# Editing a minibinder against DNA polymerase III subunit beta

The target was DNA polymerase III subunit beta from Aliivibrio.

Target sequence: MKKALFASVIMMALSSCQMTSLPQVDWQQDNKIEIMNTHIQLNSAVWIDQMPTIGTEEDESKLNVALTLTSKQVIAPELAIEKVVIRQGDDSWVLTDDEFEVRVHDNHTWEIAGQSFHNITADKLIDIAVQANDEWIIESDVQIDTVY

Starting binder: NEILKKFNSPYYEYEELGSRVLPDGSTIFVAYRRDNIYPLDPDRSELYLEVVRIDPDGENPLKLGEVFLR

Backbone model:
Amino acid sequence: MKKALFASVIMMALSSCQMTSLPQVDWQQDNKIEIMNTHIQLNSAVWIDQMPTIGTEEDESKLNVALTLTSKQVIAPELAIEKVVIRQGDDSWVLTDDEFEVRVHDNHTWEIAGQSFHNITADKLIDIAVQANDEWIIESDVQIDTVY
Amino acid sequence: NEILKKFNSPYYEYEELGSRVLPDGSTIFVAYRRDNIYPLDPDRSELYLEVVRIDPDGENPLKLGEVFLR
Repeated sequence: MKKALFASVIMMALSSCQMTSLPQVDWQQDNKIEIMNTHIQLNSAVWIDQMPTIGTEEDESKLNVALTLTSKQVIAPELAIEKVVIRQGDDSWVLTDDEFEVRVHDNHTWEIAGQSFHNITADKLIDIAVQANDEWIIESDVQIDTVY
Repeated sequence: NEILKKFNSPYYEYEELGSRVLPDGSTIFVAYRRDNIYPLDPDRSELYLEVVRIDPDGENPLKLGEVFLR
């Protein structure tokens, strides 16, 4: 039940346990799904700052995501955004709930803003997965915008 | 001077505070950079003070330093 997150707690408690695993993402899912009788669509804005900085190698790239959940219906306030997972090729990683912020813009639009310092290839596409109420919403082949 | 504005985007907005052309023709800019981390809510933007050097042709920007303001 809700205690299924014990694997994460055990990892924090023992640090050497390292039992954290990637969630089982349903990558075949669409960016338009029905949750709690509500049709929700995911759209992703993703960007990275590529201005070179004196004295640094570009080892610490910050990937920014602004994900929008929209619906023609009222999105129930009980909707819980649980995870954001990003995939590039064979690599995937998780933004946990302390690495993103959910903002309810209005009853039909929620925004999820997050940041990741995971190594990525900026000129290749990524896939975005959002878990809400145990359901997956996927946007595939998202282009990373480069800014300076 | 409009050189920095060509780097504006939906995510980054620059406001030049001052600049100086160096003897080699490059320009050093001191500017605010506004990061729109919530594109639908510009009031939630982050603000930085940046120092950037740009080549005479307006190419090859190099960040020399930055300070987070809010």

All structures and binding outcomes described here were computed, and none has been measured.

## The binder's central loop and fourth strand

The first mutant carried P39L, in the binder's central loop, where Pro39 had rested against the target's Ala66. Against the target, this variant was predicted to perform better than the starting design, and it became the template, the design on which further edits were made. Leu39 kept Ala66, reached the target's Trp47 and formed a hydrogen bond from its backbone to the target's Glu111. Its neighbour Leu40 gained a similar bond to Glu111 and packed against the target's His105. Leucine probably helped both by covering more nonpolar surface and by supplying the backbone NH that proline lacks.

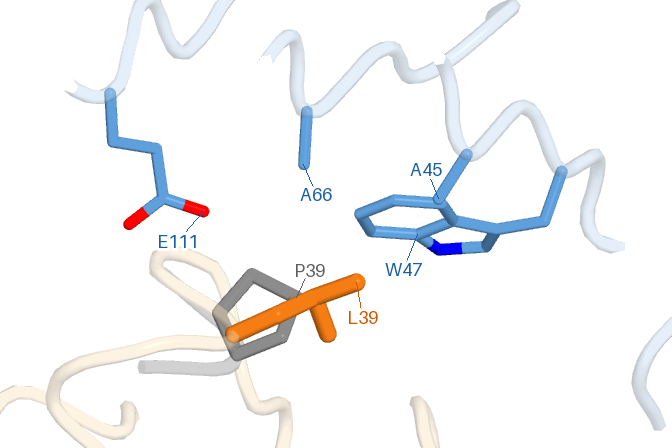
Close-up of P39L, with the old side chain in gray, the new one in orange and the target's Ala45, Trp47, Ala66 and Glu111 in blue. Each close-up shows one of several predicted models, with close polar atoms joined by dashes; the text goes by what most predictions agree on, which may be fewer bonds.

L62K changed the binder's fourth strand, where Leu62 lay along the target's Pro52, Thr53 and Ile54. The predicted consequence for complex formation was a loss, so leucine stayed. Lys62 touched only Ile54, suggesting that a flexible, charged side chain covered this largely nonpolar target loop less well.

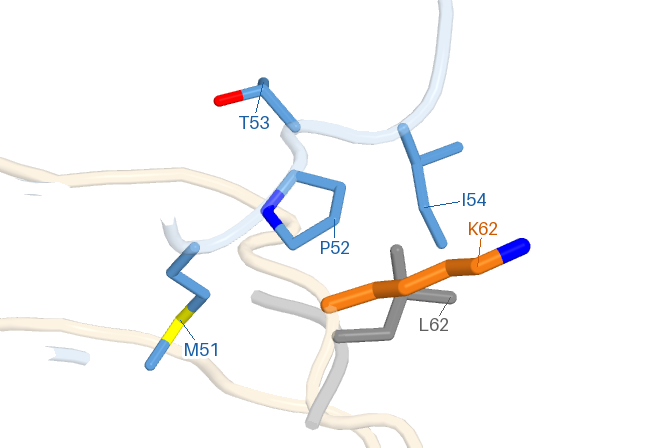
Close-up of L62K with the target's Met51, Pro52, Thr53 and Ile54.

L40P replaced the binder's Leu40, which packed on the target's His105 and Glu111 and bonded to Glu111 through its backbone. Modelled binding deteriorated relative to the template, and the edit was dropped. Pro40 made no lasting contact, and the binder shifted. New polar contacts appeared elsewhere, but the binder's Tyr12 and Tyr14 left the target's Tyr148. Proline cannot donate a backbone hydrogen bond, and its ring may also have distorted the loop.

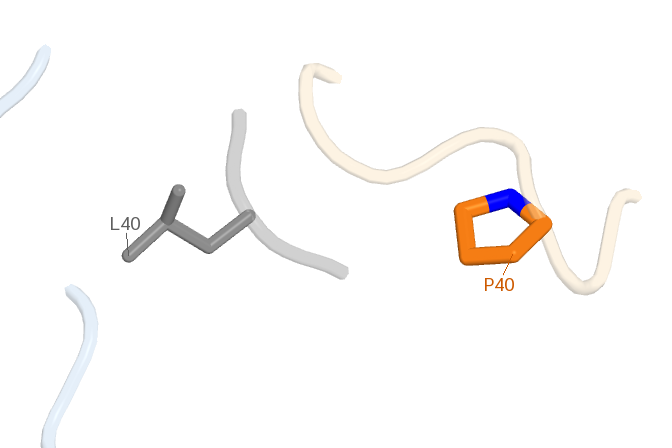
Close-up of L40P with the two binders superimposed and no target residue near enough to draw.

L40K put lysine in place of the same leucine beside the target's His105 and Glu111. This variant was predicted to perform worse than the template and was set aside. Despite its positive charge, Lys40 found no steady partner, not even Glu111. The binder moved again, and its Tyr38 lost the target's Glu101 and Arg103. Since lysine has a backbone NH, that group alone was evidently not enough, and leucine's packing probably helped to seat the loop.

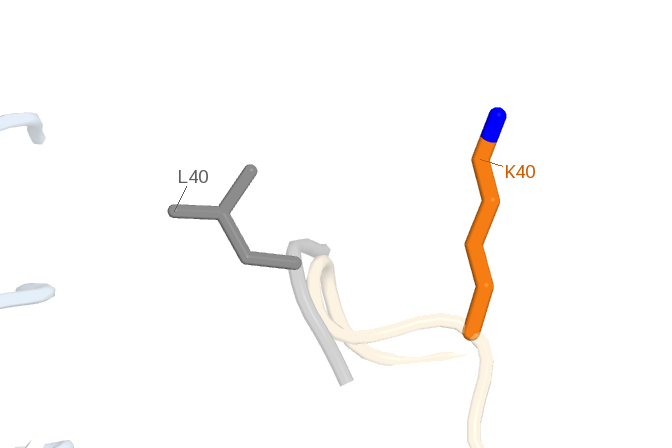
Close-up of L40K with the two binders superimposed and no target residue within drawing range.

P61M altered the loop leading into the binder's fourth strand, where Pro61 touched the target's Met51 and Tyr148. For complex formation, the prediction was a large loss, and proline was retained. The mutant could not be placed reliably on the target, so there were no new contacts to interpret. Proline's rigidity may have been positioning the strand that follows it.

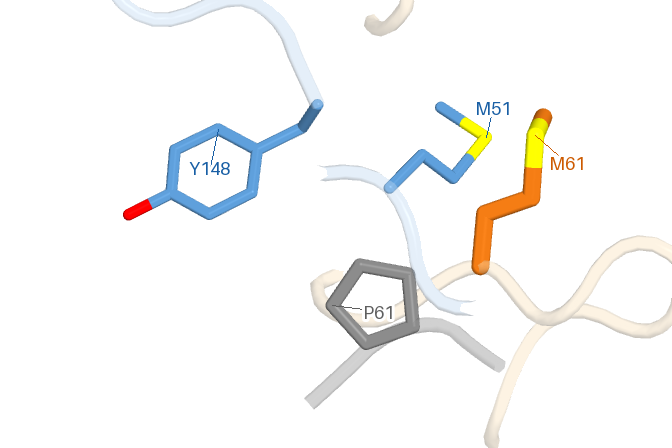
Close-up of P61M with the target's Met51 and Tyr148.

## Loops facing the target's Val147 and Trp47

S9N and P10R were made together in the loop after the binder's first helix. Ser9 had only grazed the target's Val147, and Pro10 had no regular partner. Predicted binding fell below that of the template, and neither edit was kept. Asn9 packed on Val147 and hydrogen-bonded to the backbone of the target's Tyr148, while Arg10 brushed the target's Ala45. The binder's Arg33 and Lys63 also formed salt bridges with the target's Asp49. These added contacts did not explain the decline, and neither edit could be singled out.

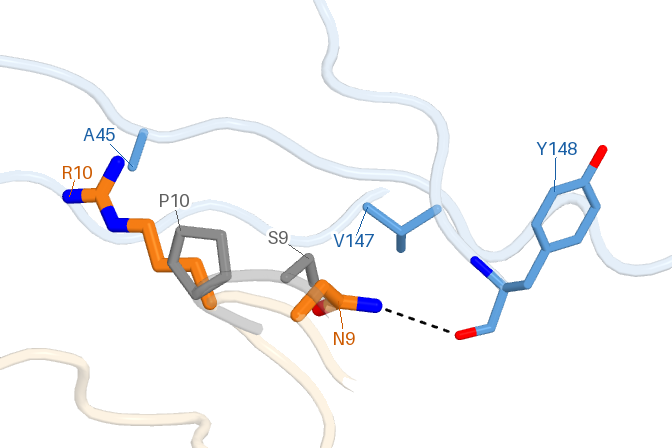
Close-up of S9N and P10R with the target's Ala45, Val147 and Tyr148.

L39D removed the binder leucine that covered the target's Trp47 and Ala66 and bonded through its backbone to Glu111. The variant was expected to bind less well than the template, so Leu39 remained. Asp39 held no steady contact. The binder's Ile37 took over Trp47 and Ala66, while its Tyr38 lost the target's Glu101 and Arg103. A carboxylate was probably unwelcome on a nonpolar patch with an acidic neighbour.

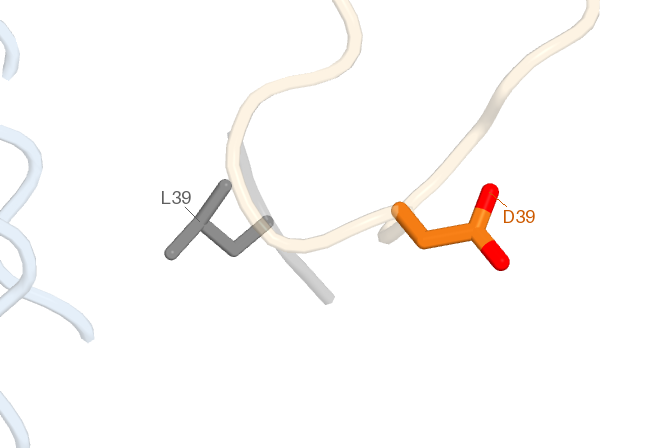
Close-up of L39D with the two binders superimposed and no target residue close enough to show.

## The target's strands around Arg103 and Glu111

Y38L changed another residue of the binder's central loop. Tyr38 had spread across the target's Glu101, Arg103, Glu111 and Ala113, with a hydrogen bond to Glu101. The modelled effect on the complex was a loss, and the edit was discarded. Leu38 reached only Arg103 and Glu111. Although the binder's Asp41 picked up the target's His105, its Leu39 lost Trp47 and its Leu40 stopped packing on Glu111. A broad, flat ring seemed to suit this surface better than a branched side chain.

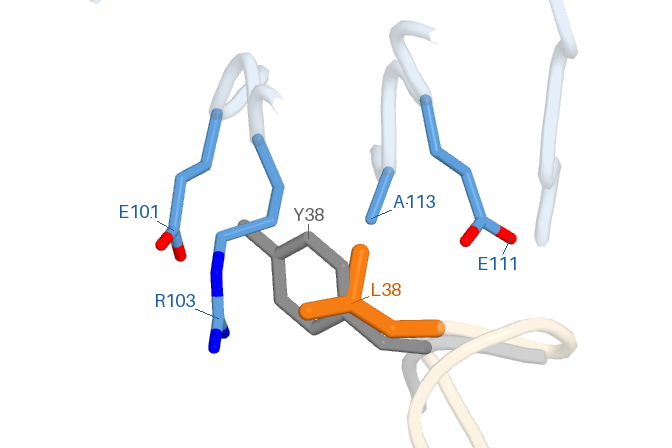
Close-up of Y38L with the target's Glu101, Arg103, Glu111 and Ala113.

The next mutant combined N36L and Y38H. Asn36, in the binder's second strand, had lightly touched the target's Trp47, and Tyr38 held the contacts just described. Computed binding weakened against the template, which stayed unchanged. Leu36 had no persistent contact. His38 packed on the target's Arg103, Glu111 and Ala113 and hydrogen-bonded to Glu111, but missed Glu101. The binder's Leu39 lost Trp47, its Leu40 lost the backbone bond to Glu111, and its Leu62 lost the target's Ile54. The smaller, more polar ring may have fitted less well, though N36L could also have contributed.

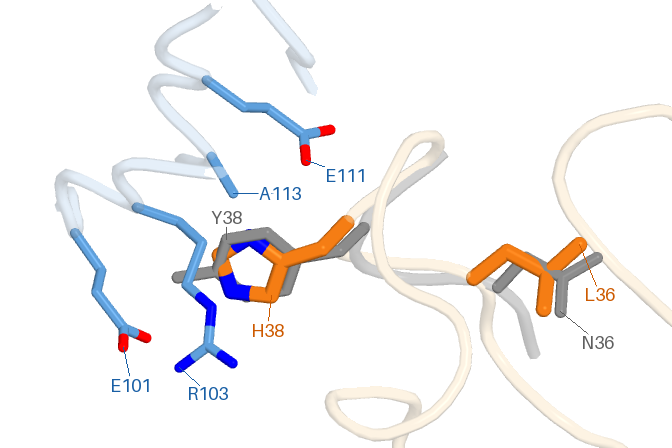
Close-up of Y38H and N36L with the target's Glu101, Arg103, Glu111 and Ala113.

N36F and Y38F replaced the same two binder residues, the asparagine near the target's Trp47 and the tyrosine bonded to its Glu101. This variant was predicted to outperform the template, and both edits were carried forward. Phe36 still only skimmed Trp47. Phe38 gave up the hydrogen bond but kept all four packing partners and added the target's Val102, while the binder's Arg33 formed a salt bridge with the target's Asp49. The contacts pointed toward position 38, but this mutant alone could not divide the credit.

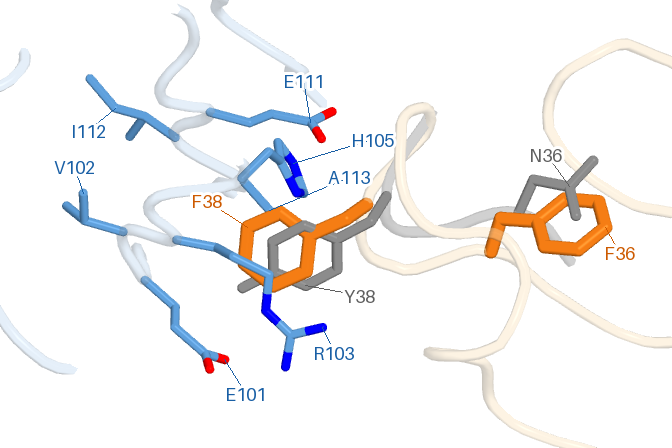
Close-up of Y38F and N36F with the target's Glu101, Val102, Arg103, Glu111 and Ala113 among the residues drawn.

F38Y restored the hydroxyl while leaving the binder's Phe36 in place. Phe38 had covered the target's Glu101, Val102, Arg103, Glu111 and Ala113. The predicted result for the complex was a loss, so phenylalanine stayed. Tyr38 regained its bond to Glu101 but lost Val102. This single edit showed that the predictions preferred phenylalanine here, at least alongside Phe36. The hydrogen bond may not have repaid the cost of taking the hydroxyl out of water, or the plain ring may have sat more snugly.

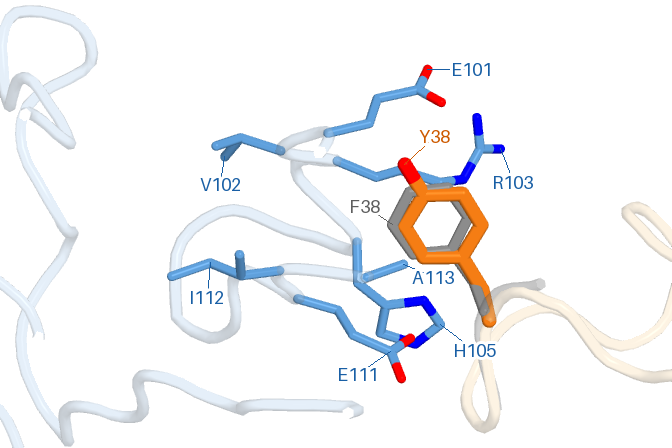
Close-up of F38Y with the target's Glu101, Val102, Arg103, Glu111 and Ala113 among the residues drawn.

L39N was paired with L64F. The binder's Leu39 had packed on the target's Trp47 and Ala66 and bonded to Glu111, while Leu64, in the fourth strand, touched the target's Ile54. Modelled binding dropped far below the template's, and both edits were abandoned. Phe64 kept Ile54, but Asn39 made only glancing contact with Glu111, and the binder's Phe38 lost the target's Glu101 and Val102. The resemblance to L39D suggested a need for a nonpolar side chain at position 39, although a cost from L64F could not be excluded.

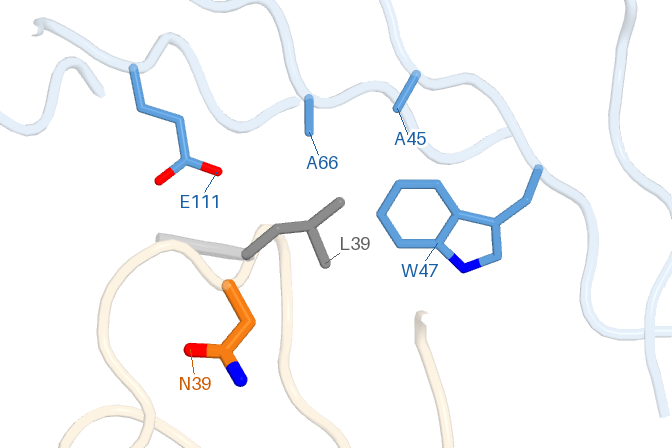
Close-up of L39N with the target's Ala45, Trp47, Ala66 and Glu111.

## The binder's amino-terminal segment and its other contact sites

Y11D and R44W changed two binder loops. Tyr11 had packed on the target's Trp47, Asp145 and Val147 and hydrogen-bonded to Asp145. Arg44 had formed a salt bridge with the target's Glu101 while lying near the like charge of Arg103. The variant was predicted to perform far worse than the template and was not kept. No dependable arrangement of the complex emerged. Placing one aspartate near another, removing the tyrosine ring or breaking the salt bridge could each have been responsible.

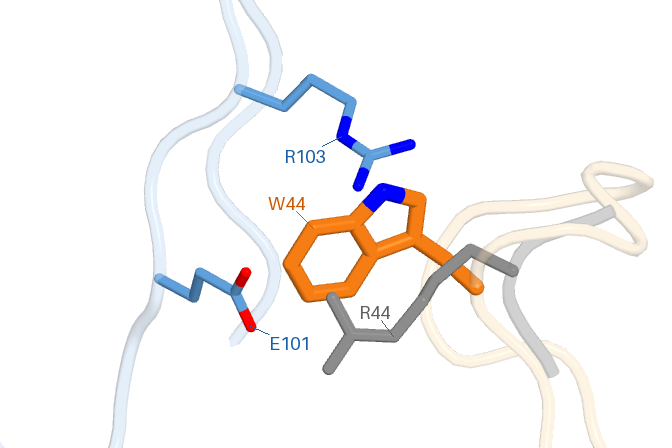
Close-up of R44W, overlaid on the earlier design's pose, with the target's Glu101 and Arg103.

Y11I and L40S replaced the binder tyrosine bonded to the target's Asp145 and the leucine against its His105 and Glu111. The computed consequence was a large loss for the complex, leaving the template as it was. Ile11 kept the target's Trp47 and Val147 but lost Asp145. Ser40 still touched His105 and made hydrogen bonds to both His105 and Glu111. Elsewhere, the binder's Arg33 lost its salt bridge, and its Phe38 left the target's Glu101 and Val102. The new polar bonds apparently could not offset these losses, which could have come from either edit.

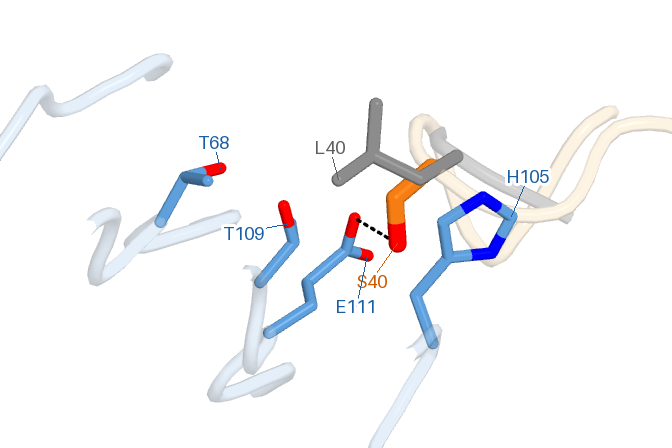
Close-up of L40S with the target's Thr68, His105, Thr109 and Glu111.

Y12W enlarged a ring in the binder's first strand. Tyr12 had packed on the target's Val147 and Tyr148 and hydrogen-bonded to the backbone of Tyr148. Predicted binding improved, and this mutant became the template. Trp12 lost the hydrogen bond but kept both packing contacts and extended to the target's Asp49. As with phenylalanine at position 38, wider coverage seemed to be worth more than the bond made by tyrosine.

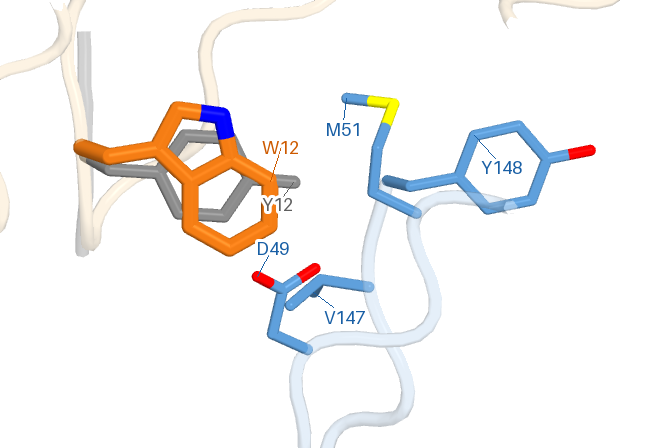
Close-up of Y12W with the target's Asp49, Met51, Val147 and Tyr148.

Y11F and L40F introduced two phenylalanines into the binder. Tyr11 still held the target's Trp47, Asp145 and Val147, and in this template Leu40 packed on the target's Thr68, His105 and Glu111. The variant was expected to bind far less well than the template, and both edits were dropped. Phe11 kept Trp47 and Val147 but lost Asp145. Phe40 kept Thr68, His105 and the backbone bond, but no longer packed on Glu111. Every replacement of Tyr11 had removed the hydroxyl that bonded to Asp145, suggesting that this bond mattered, but each had come with a second edit.

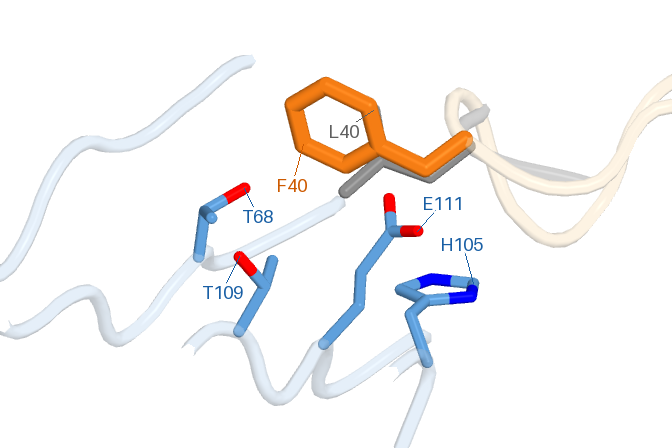
Close-up of L40F with the target's Thr68, His105, Thr109 and Glu111.

I37M and L62E were made in the binder's central loop and fourth strand. Ile37 had just reached the target's Ala113, and Leu62 now lay on the target's Pro52 and Thr53. The predicted effect on complex formation was a loss, so neither was adopted. Met37 brushed Ala113 and the target's Glu101, while Glu62 retained only Pro52. Together with L62K, this hinted that position 62 tolerated neither charge well, although I37M was not tested alone.

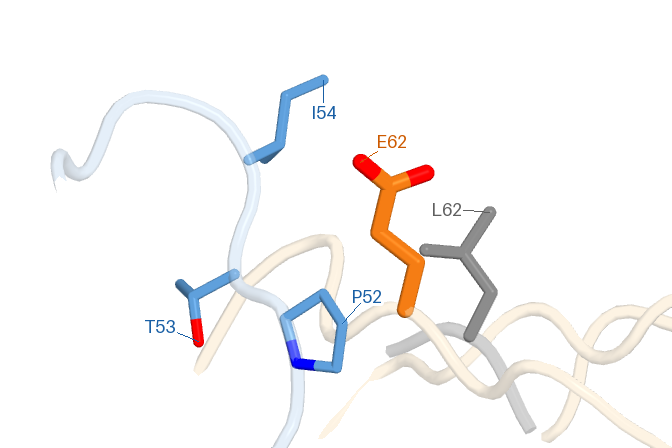
Close-up of L62E with the target's Pro52, Thr53 and Ile54.

F7M changed the binder's first helix, where Phe7 made only marginal contact with the target's Met51. Modelled binding held about steady, and the template kept its phenylalanine. Met7 packed more fully on Met51, but this contact, probably a peripheral one, brought no clear benefit.

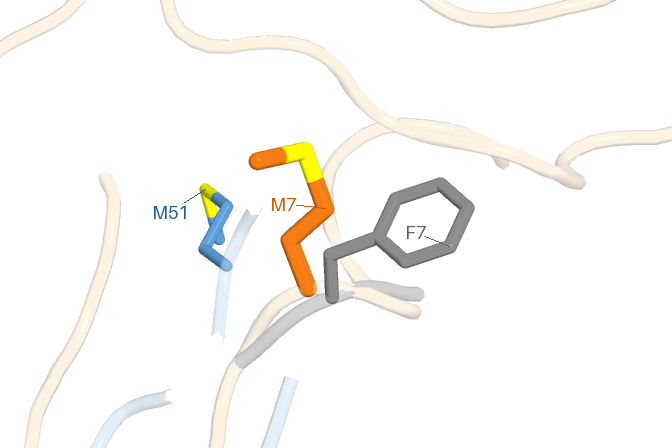
Close-up of F7M with the target's Met51.

## The whole interface

The best design carried Y12W, N36F, Y38F and P39L. It was predicted to bind far better than the starting design, with a confidently modelled interface.

Final binder: NEILKKFNSPYWEYEELGSRVLPDGSTIFVAYRRDFIFLLDPDRSELYLEVVRIDPDGENPLKLGEVFLR

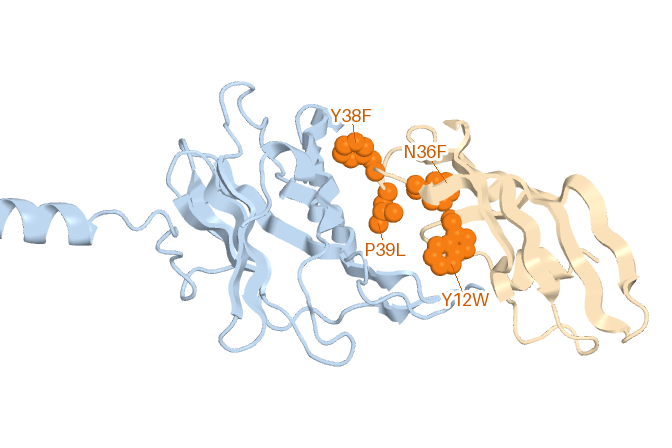
The final complex, with the target in pale blue, the binder in pale orange and the side chains that differ from the start as orange spheres.

The predictions favored a central binder loop that laid nonpolar side chains across the target's strands. Position 38 did best as phenylalanine, spanning the target's Glu101, Val102, Arg103, Glu111 and Ala113. Position 39 favored leucine on the target's Trp47 and Ala66, and position 40 favored leucine on its Thr68, His105 and Glu111, with both backbones bonding to Glu111. The binder's Phe36 was carried along without evidence of a benefit of its own.

Near the target's carboxyl terminus, the predictions favored tryptophan at binder position 12, against Asp49, Val147 and Tyr148. Less certainly, they favored keeping the binder's Tyr11 bonded to the target's Asp145. Along the target loop from Met51 to Ile54, they favored the binder's Pro61 and Leu62, followed by the backbone pairing of Lys63 and the packing of Leu64. Salt bridges joined the binder's Arg33, Asp41 and Arg44 to the target's Asp49, Arg103 and Glu101, respectively, but their individual value was not established.

The predictions argued against proline at binder positions 39 and 40, against the charged residues tried at 39, 40 and 62, and against replacing Pro61 with methionine. Extra hydrogen bonds or salt bridges did not reliably improve predicted binding, and the changes that did all widened the binder's packing against the target.